The target is a PaaI family thioesterase.

Target sequence: MQSFTVEEGEFAGWQTWPTEPFEHDTAGPFYFRKDKKGPVAAFRSEHKHMNAGGVIHGGCLMTFADFALFALAHDGDSEDSYGVTVAFNCEFLSGARENQLIEARGEIMGGGRSITFVRGVVTADGTPVLNFSGTIKKRHQKVDSH

Starting minibinder: SRKFYRVRLRYKGKKVELDIPKSPYYGAVVRANVNGKSRSFFVRLIDDGKRAKVFDGSSRPVAEVEVLDVEELD

The two are predicted to dock like this:
Amino acid sequence: MQSFTVEEGEFAGWQTWPTEPFEHDTAGPFYFRKDKKGPVAAFRSEHKHMNAGGVIHGGCLMTFADFALFALAHDGDSEDSYGVTVAFNCEFLSGARENQLIEARGEIMGGGRSITFVRGVVTADGTPVLNFSGTIKKRHQKVDSH
Amino acid sequence: SRKFYRVRLRYKGKKVELDIPKSPYYGAVVRANVNGKSRSFFVRLIDDGKRAKVFDGSSRPVAEVEVLDVEELD
Repeated sequence: MQSFTVEEGEFAGWQTWPTEPFEHDTAGPFYFRKDKKGPVAAFRSEHKHMNAGGVIHGGCLMTFADFALFALAHDGDSEDSYGVTVAFNCEFLSGARENQLIEARGEIMGGGRSITFVRGVVTADGTPVLNFSGTIKKRHQKVDSH
Repeated sequence: SRKFYRVRLRYKGKKVELDIPKSPYYGAVVRANVNGKSRSFFVRLIDDGKRAKVFDGSSRPVAEVEVLDVEELD
């Protein structure tokens, strides 16, 4: 799945995946990059992300954390592969508000050729809001549909 | 072997041709020269390949265009 480097806005120089309609068009866009601390995923919360109580909807945070599983495990050599989430778990730690910088950082806990275990924390302006873990399965592209 | 659609569309008055993997990804990065500079665009097929969204410098689509032609490649 090919990534795209944006050239404008707050996340200029960051990558995103415009192929994903729900993740990119509806919940996102979401962004990722590598810095000296390692991989990081991010977005800035907007009004559309809010629930009726004025905090980020739990489903939005879960969608972002699912994106982060792939973003934190991204190695560049997987541009021709497609991945799916096999397992996801999270704990909601606190609410996040509109117009905060939402970030995810984490680590690869293990895996093999096709399975990767990832965990991390989502923060809002540095405050932890969600713990998460997940298992992703990558498959190499098959050219035919049988 | 890997299979592609060859897709032709018009963007900013110019015909653009690109090869997009058939599945599961219906989008590709396209490199082109714009005003003497190399630029990358992302093109996502929508509406069963009849239209496309164009991402150019922005994470939001800057255009939605008609697909002129689709050719299956071996």

Every structure and binding effect described here is computed rather than measured.

## Round 1

Good or bad for binding: F55->L in the binder? Bad, by prediction. F55 sits on a strand and rests against the target's P18 and H24. With leucine, the model cannot place the binder reliably, suggesting that a flat aromatic side chain suits these two rings better than a smaller, branched one.

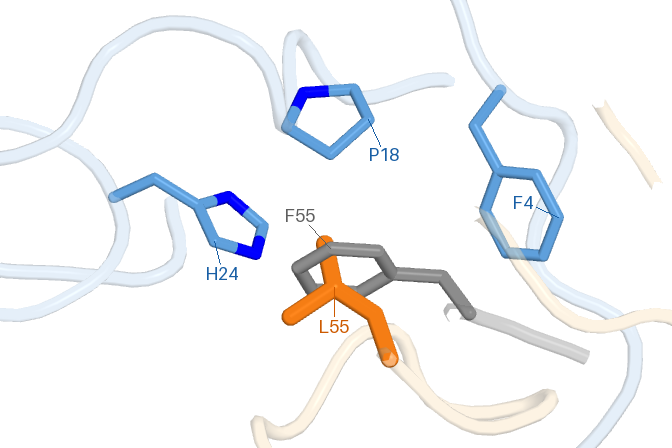
F55->L near target F4, P18 and H24, with the old side chain gray, the new one orange and target residues blue. Here and below, any dashes link polar atoms that lie close in one sampled model; the description keeps to bonds found in a majority of the models.

## Round 2

Would P24->V, F55->K and S58->D make the starting design bind any differently? Yes, it is predicted to bind more weakly. Binder loop residues P24 and S58 originally lie against target Y82 and near target E8, respectively. No dependable complex emerges. Losing the F55 ring could matter again, as could putting a negative charge beside E8.

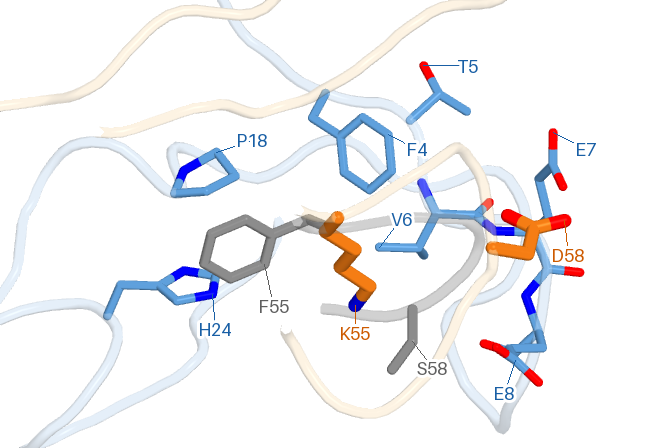
F55->K and S58->D, overlaid on the earlier pose, near target E8, P18 and H24.

## Round 3

Is it true that S23->N with S40->K would leave binding unaffected? No, predicted binding rises. On a binder strand, S40 only grazes target F4, whereas the longer lysine lies along F4 and E7 and hydrogen-bonds to the T5 backbone. Binder R31 also replaces R39 as the salt-bridge partner of E7. N23 makes no lasting contact, so lysine is the likelier contributor, though it is not tested alone. Both substitutions are kept.

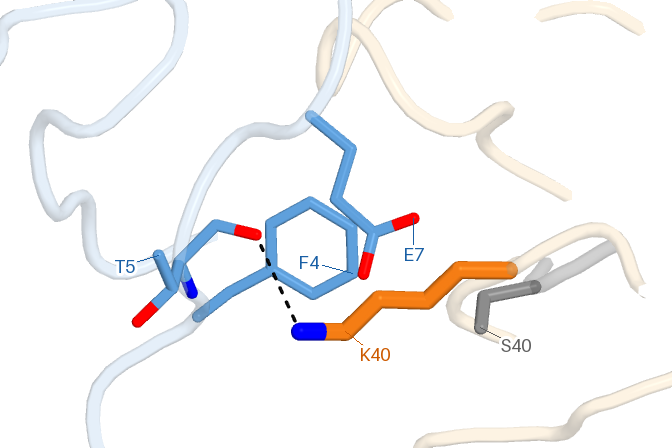
S40->K near target F4, T5 and E7, with the old binder overlaid on the new pose.

## Round 4

If we introduce P24->V, R31->V and S58->M, should we expect to improve on the best design so far? No, expect a steep decline. Valine cannot keep R31's salt bridge to target E7, and methionine may crowd the loop where S58 meets target E8. The variant's placement is uncertain, so both explanations are inferences.

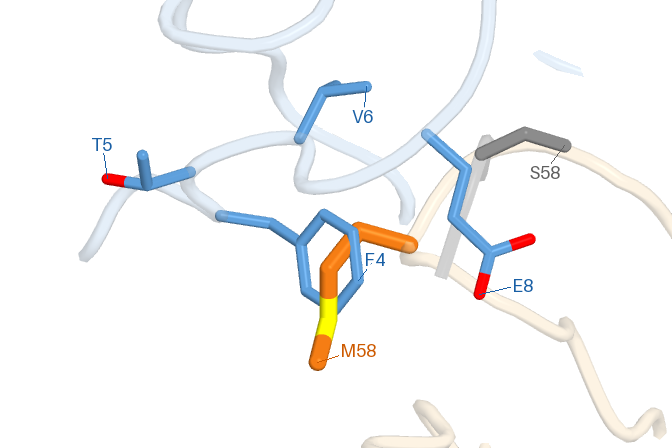
S58->M, overlaid on the earlier pose, near target F4, V6 and E8.

## Round 5

Might the F41->H variant bind more poorly? No, it is predicted to bind better, and it is carried forward. Either ring at this strand position only brushes target F4, so local contacts do not explain the gain. Elsewhere, binder R2 gains a salt bridge to target D80, and the binder's Y25 backbone gains hydrogen bonds to target Q2 and T19.

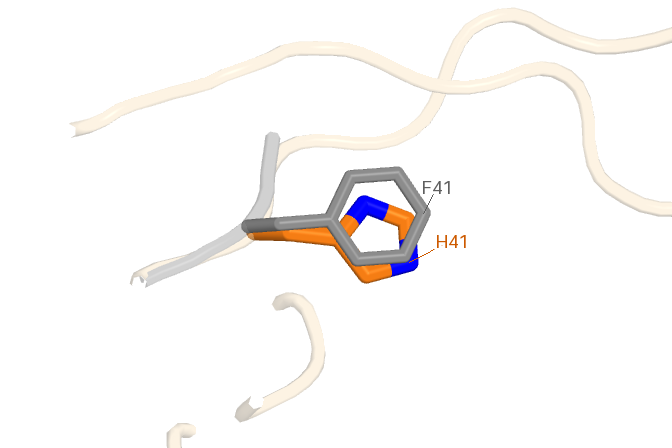
F41->H, with no target residue close enough to draw.

## Round 6

Are Y25->F, G27->A, F42->Y and R44->L together good or bad for binding? Very bad, the model predicts, and it finds no convincing arrangement. Leucine cannot reproduce R44's salt bridge to target D25 or its hydrogen bond to the P18 backbone. Tyrosine also adds a hydroxyl where F42 nestles among target Q2, F4, P18 and T19. Blame cannot be assigned to any one substitution.

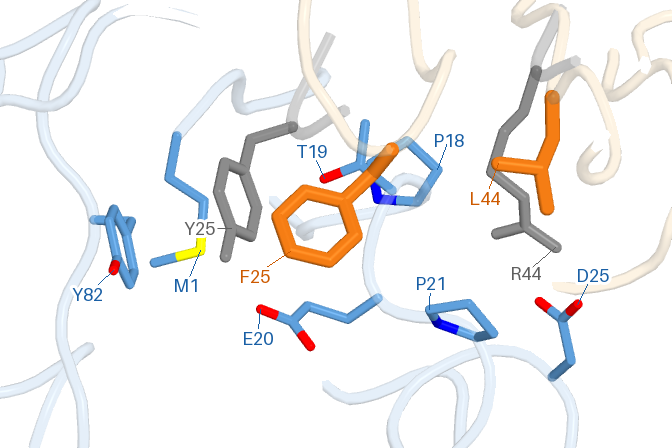
Y25->F and R44->L, overlaid on the earlier pose, near target P18, T19, D25 and Y82.

## Round 7

Would Y26->W, A32->V and L73->I change binding relative to the best design so far? Yes, predicted binding strengthens, and all three stay. Binder loop residue Y26 touches target Q2 and hydrogen-bonds to E79 and D80, yet tryptophan holds no stable contact. Strand positions 32 and 73 make none before or after. Binder R2 now reaches target V143, and binder S59 hydrogen-bonds to target Y31, but the contacts give no clear explanation.

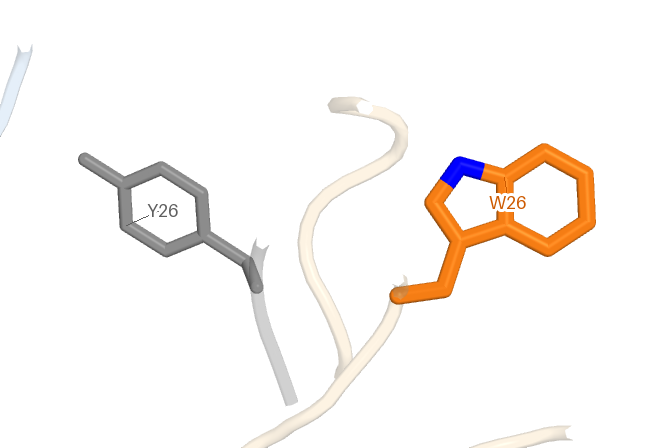
Y26->W, with the old binder overlaid on the new pose and no target residue close enough to draw.

## Round 8

Is it true that N23->A, Y25->F, V29->I and S58->I would make no difference? No, predicted binding drops sharply, and the complex becomes uncertain. Beforehand, binder Y25 leans on target T19 and P21, V29 on target F4, and S58 on target E8. The bulkier isoleucines may fit poorly at these close contacts.

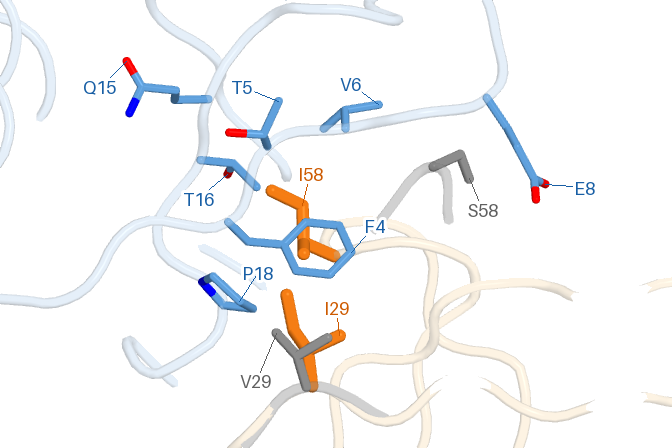
S58->I and V29->I, overlaid on the earlier pose, near target F4, E8 and P18.

## Round 9

Should we expect improvement from G57->S and S58->R? No, expect a decline. This binder loop forms backbone hydrogen bonds from G57 to the backbone of target E7 and E8. Serine keeps the E7 bond but engages E8 through its side chain instead. Arginine preserves S58's contacts, while neighboring S59 loses its bond to target Y31. The pair may subtly distort the loop.

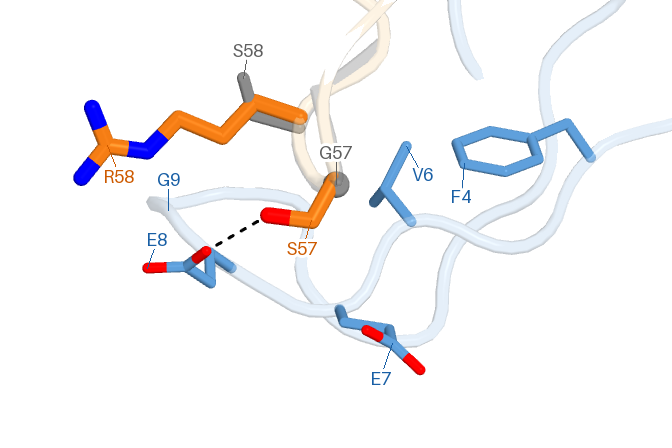
G57->S and S58->R near target V6, E7 and E8.

## Round 10

Might R2->K with G57->S bind more poorly? Yes, poorer binding is expected. Near the binder's N-terminus, R2 pairs with target D80 and touches V143. Lysine keeps the charge but neither contact, perhaps because its reach is shorter. S57 again gives up the backbone pairing with target E8, so either substitution could contribute.

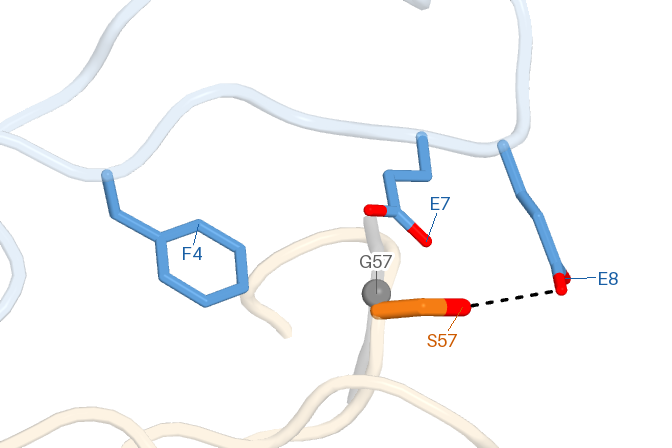
G57->S near target F4, E7 and E8.

## Round 11

Good or bad for binding: K53->I? Bad, according to the prediction. From its binder strand, K53 forms a salt bridge with D25 on a target helix. Isoleucine is shorter and uncharged, and makes no sustained contact. As the only substitution, it points to the value of a positive charge here.

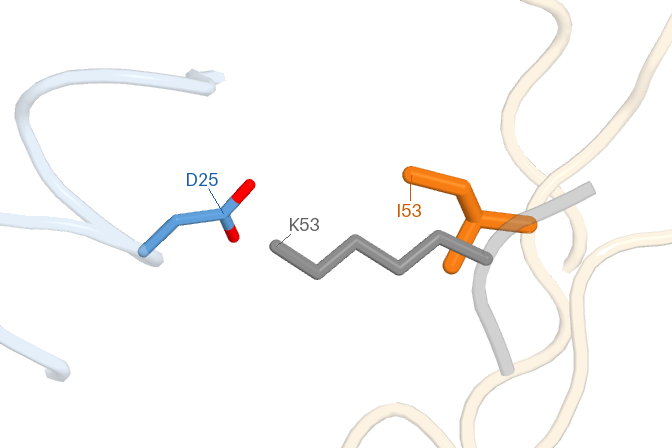
K53->I beside target D25.

## Round 12

Would R2->E, R39->H and F42->M alter binding? Yes, it is predicted to be much weaker, with no trustworthy placement. Glutamate puts a like charge where R2 pairs with target D80. Mostly neutral histidine is a poor replacement for R39's salt bridge to target E8, and methionine lacks the ring that F42 sets against target F4, P18 and T19. Any of these could hurt.

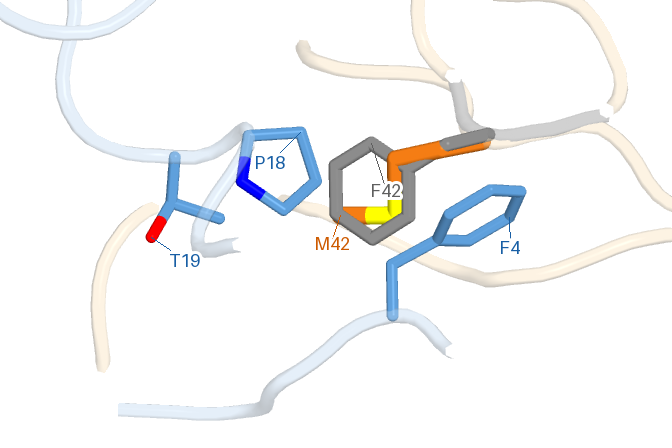
F42->M near target F4, P18 and T19.

## Round 13

Is it true that G57->S with S59->A would leave binding unaffected? Yes, predicted binding is essentially unchanged, and the pair is not adopted. Alanine loses S59's hydrogen bond to target Y31 but keeps its contact with F4 and its backbone bond to H24, suggesting that the hydroxyl is dispensable here. Binder S57 again reaches target E8 through its side chain.

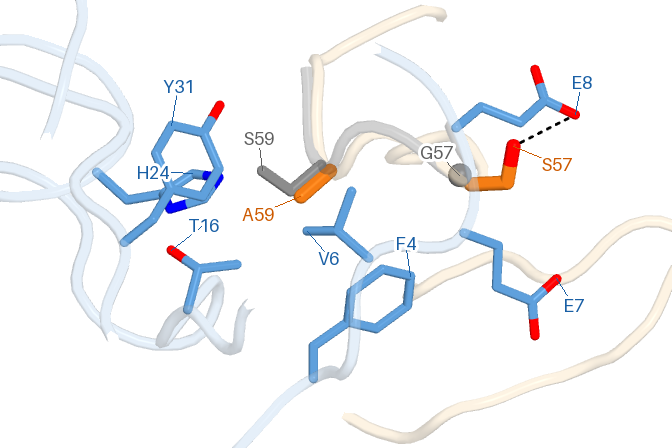
S59->A and G57->S near target F4, E8, H24 and Y31.

## Round 14

If we introduce P24->I, should the binder improve? No, expect a large decline. At this stage the loop proline has no persistent target contact. Isoleucine reaches target Y82, but binder R31 loses its salt bridge to E7, and binder V29 shifts from target F4 to Q2. Replacing the rigid proline may rearrange the interface in this design, costing more than the new contact provides.

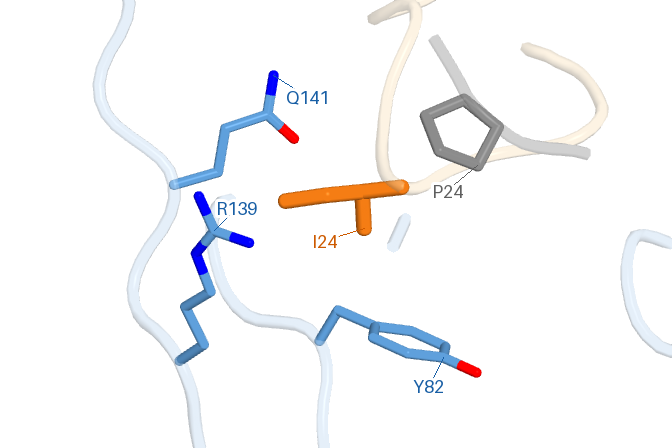
P24->I near target Y82, R139 and Q141.

## Round 15

Might G57->Y with S58->L bind more poorly? Yes, far poorer binding is expected. The small original residues let the binder's backbone hydrogen-bond to target E7, E8 and Y31. Large side chains plausibly obstruct that close approach, although the variant yields no reliable structure to check.

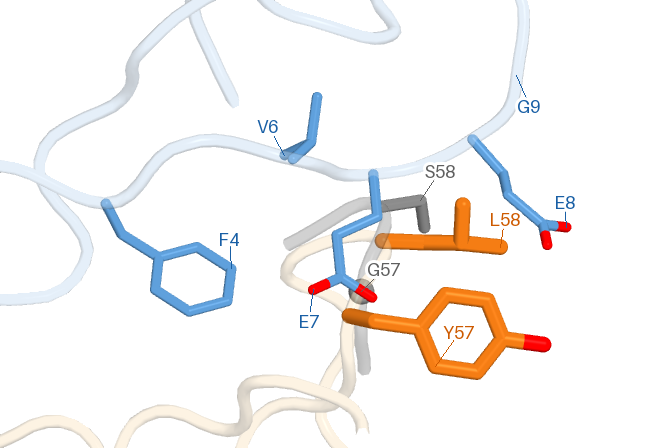
G57->Y and S58->L near target V6, E7 and E8.

## Round 16

Are S1->T, Y25->H and K40->N good or bad for binding? Very bad, by prediction. Asparagine still touches target F4 and E7 and gains a backbone bond to E7, but loses lysine's bond to T5. Binder residue 25 moves from target T19 and P21 to M1, and the binder's first residue loses its hydrogen bond to target H146. Their separate costs are unknown.

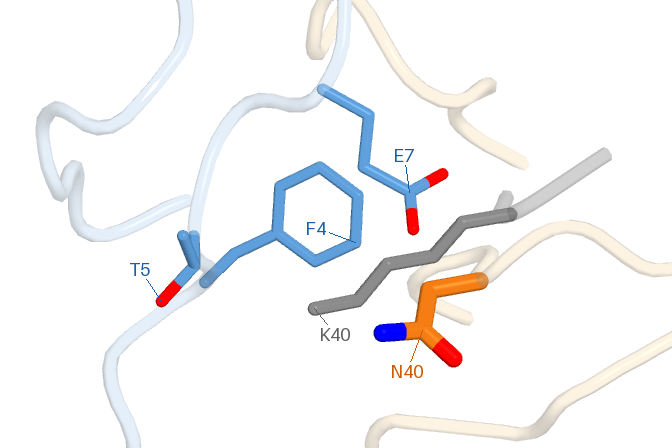
K40->N near target F4, T5 and E7.

## Round 17

Would a variant with P24->I, G27->S, N35->G and S59->A bind differently from the best design so far? Yes, more strongly in the model, and all four are kept. Binder I24 now rests on target Q141, S27 skims target T19, and G35 makes no regular contact. A59 retains the contacts with target F4 and H24. Since P24->I alone is unfavorable, its companions seem to change how it fits or outweigh its cost.

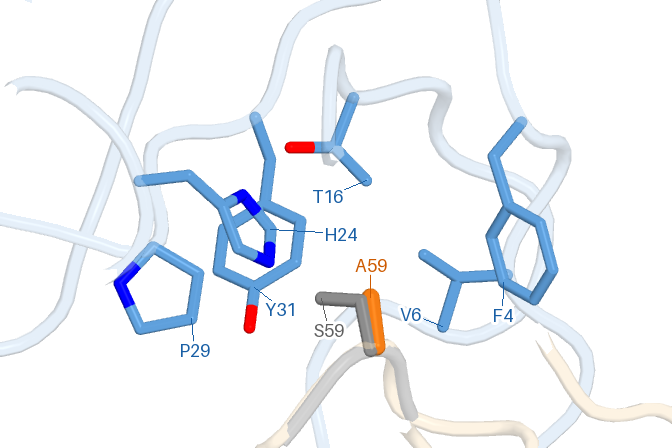
S59->A near target F4, H24, P29 and Y31.

## Round 18

Is it true that S58->R would leave binding as it is? No, predicted binding drops. Arginine looks like a natural partner for target E8, yet it lies against it without forming a salt bridge, and the loop's backbone bond to target Y31 disappears. Small size may matter more here than complementary charge.

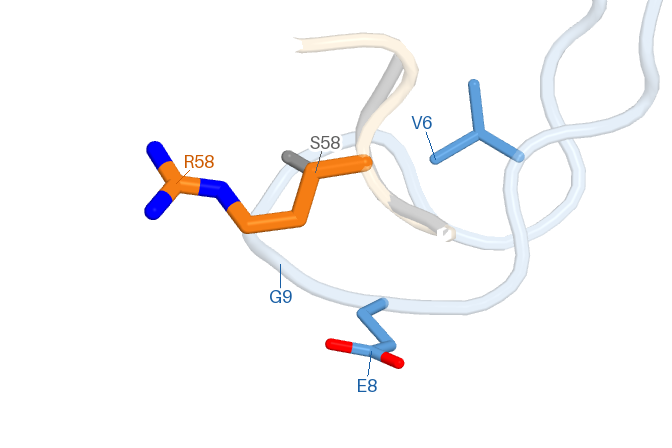
S58->R near target V6, E8 and G9.

## Round 19

If we combine K53->I, G57->S and S58->R, should we expect improvement? No, expect a severe decline. Binder R58 does form a salt bridge with target E8 this time. However, the salt bridge to target D25, the backbone pairing with E8 and the bond to Y31 are all lost, which probably outweighs it.

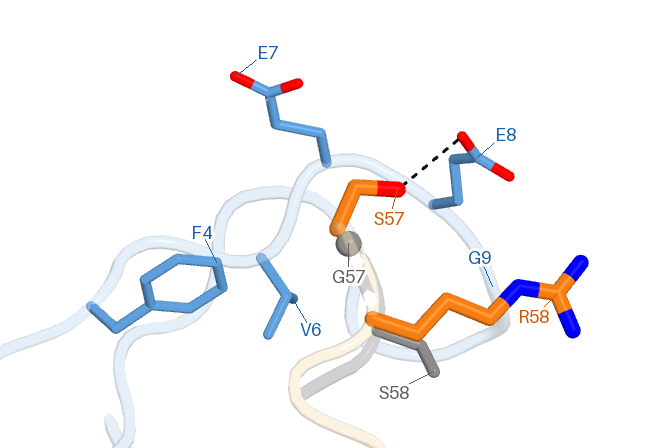
G57->S and S58->R near target F4, E7 and E8.

## What this target wants

The best design overall comes from round 17 and is predicted to bind far better than the start. It carries S23->N, P24->I, Y26->W, G27->S, A32->V, N35->G, S40->K, F41->H, S59->A and L73->I.

Final sequence: SRKFYRVRLRYKGKKVELDIPKNIYWSAVVRVNVGGKSRKHFVRLIDDGKRAKVFDGSARPVAEVEVLDVEEID

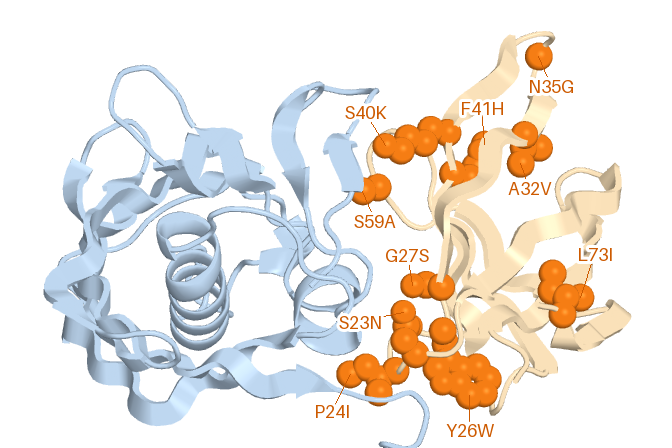
The final complex, with the target pale blue, the binder pale orange and side chains that differ from the start as orange spheres.

The predictions favor long, positive side chains facing the target's acidic residues. Binder R31 pairs with target E7, R39 with E8, R44 and K53 with D25, and R60 with E46, while K40 stretches along F4 and E7 to the T5 backbone. Of these, only K53 is tested alone.

They also favor phenylalanine at binder position 42, against target F4, P18 and T19, and at 55, against target H24 and D25. Binder V29 and Y25 add packing on target F4 and T19. In the binder's loop at 57 to 59, small residues such as glycine, serine and alanine let the backbone bond to target E7, E8, Y31 and H24.

The predictions argue against removing those positive charges, replacing those aromatic rings or putting bulky residues at 57 and 58. At position 24, they accept isoleucine only alongside other substitutions, so a new contact is best judged together with what shifts around it.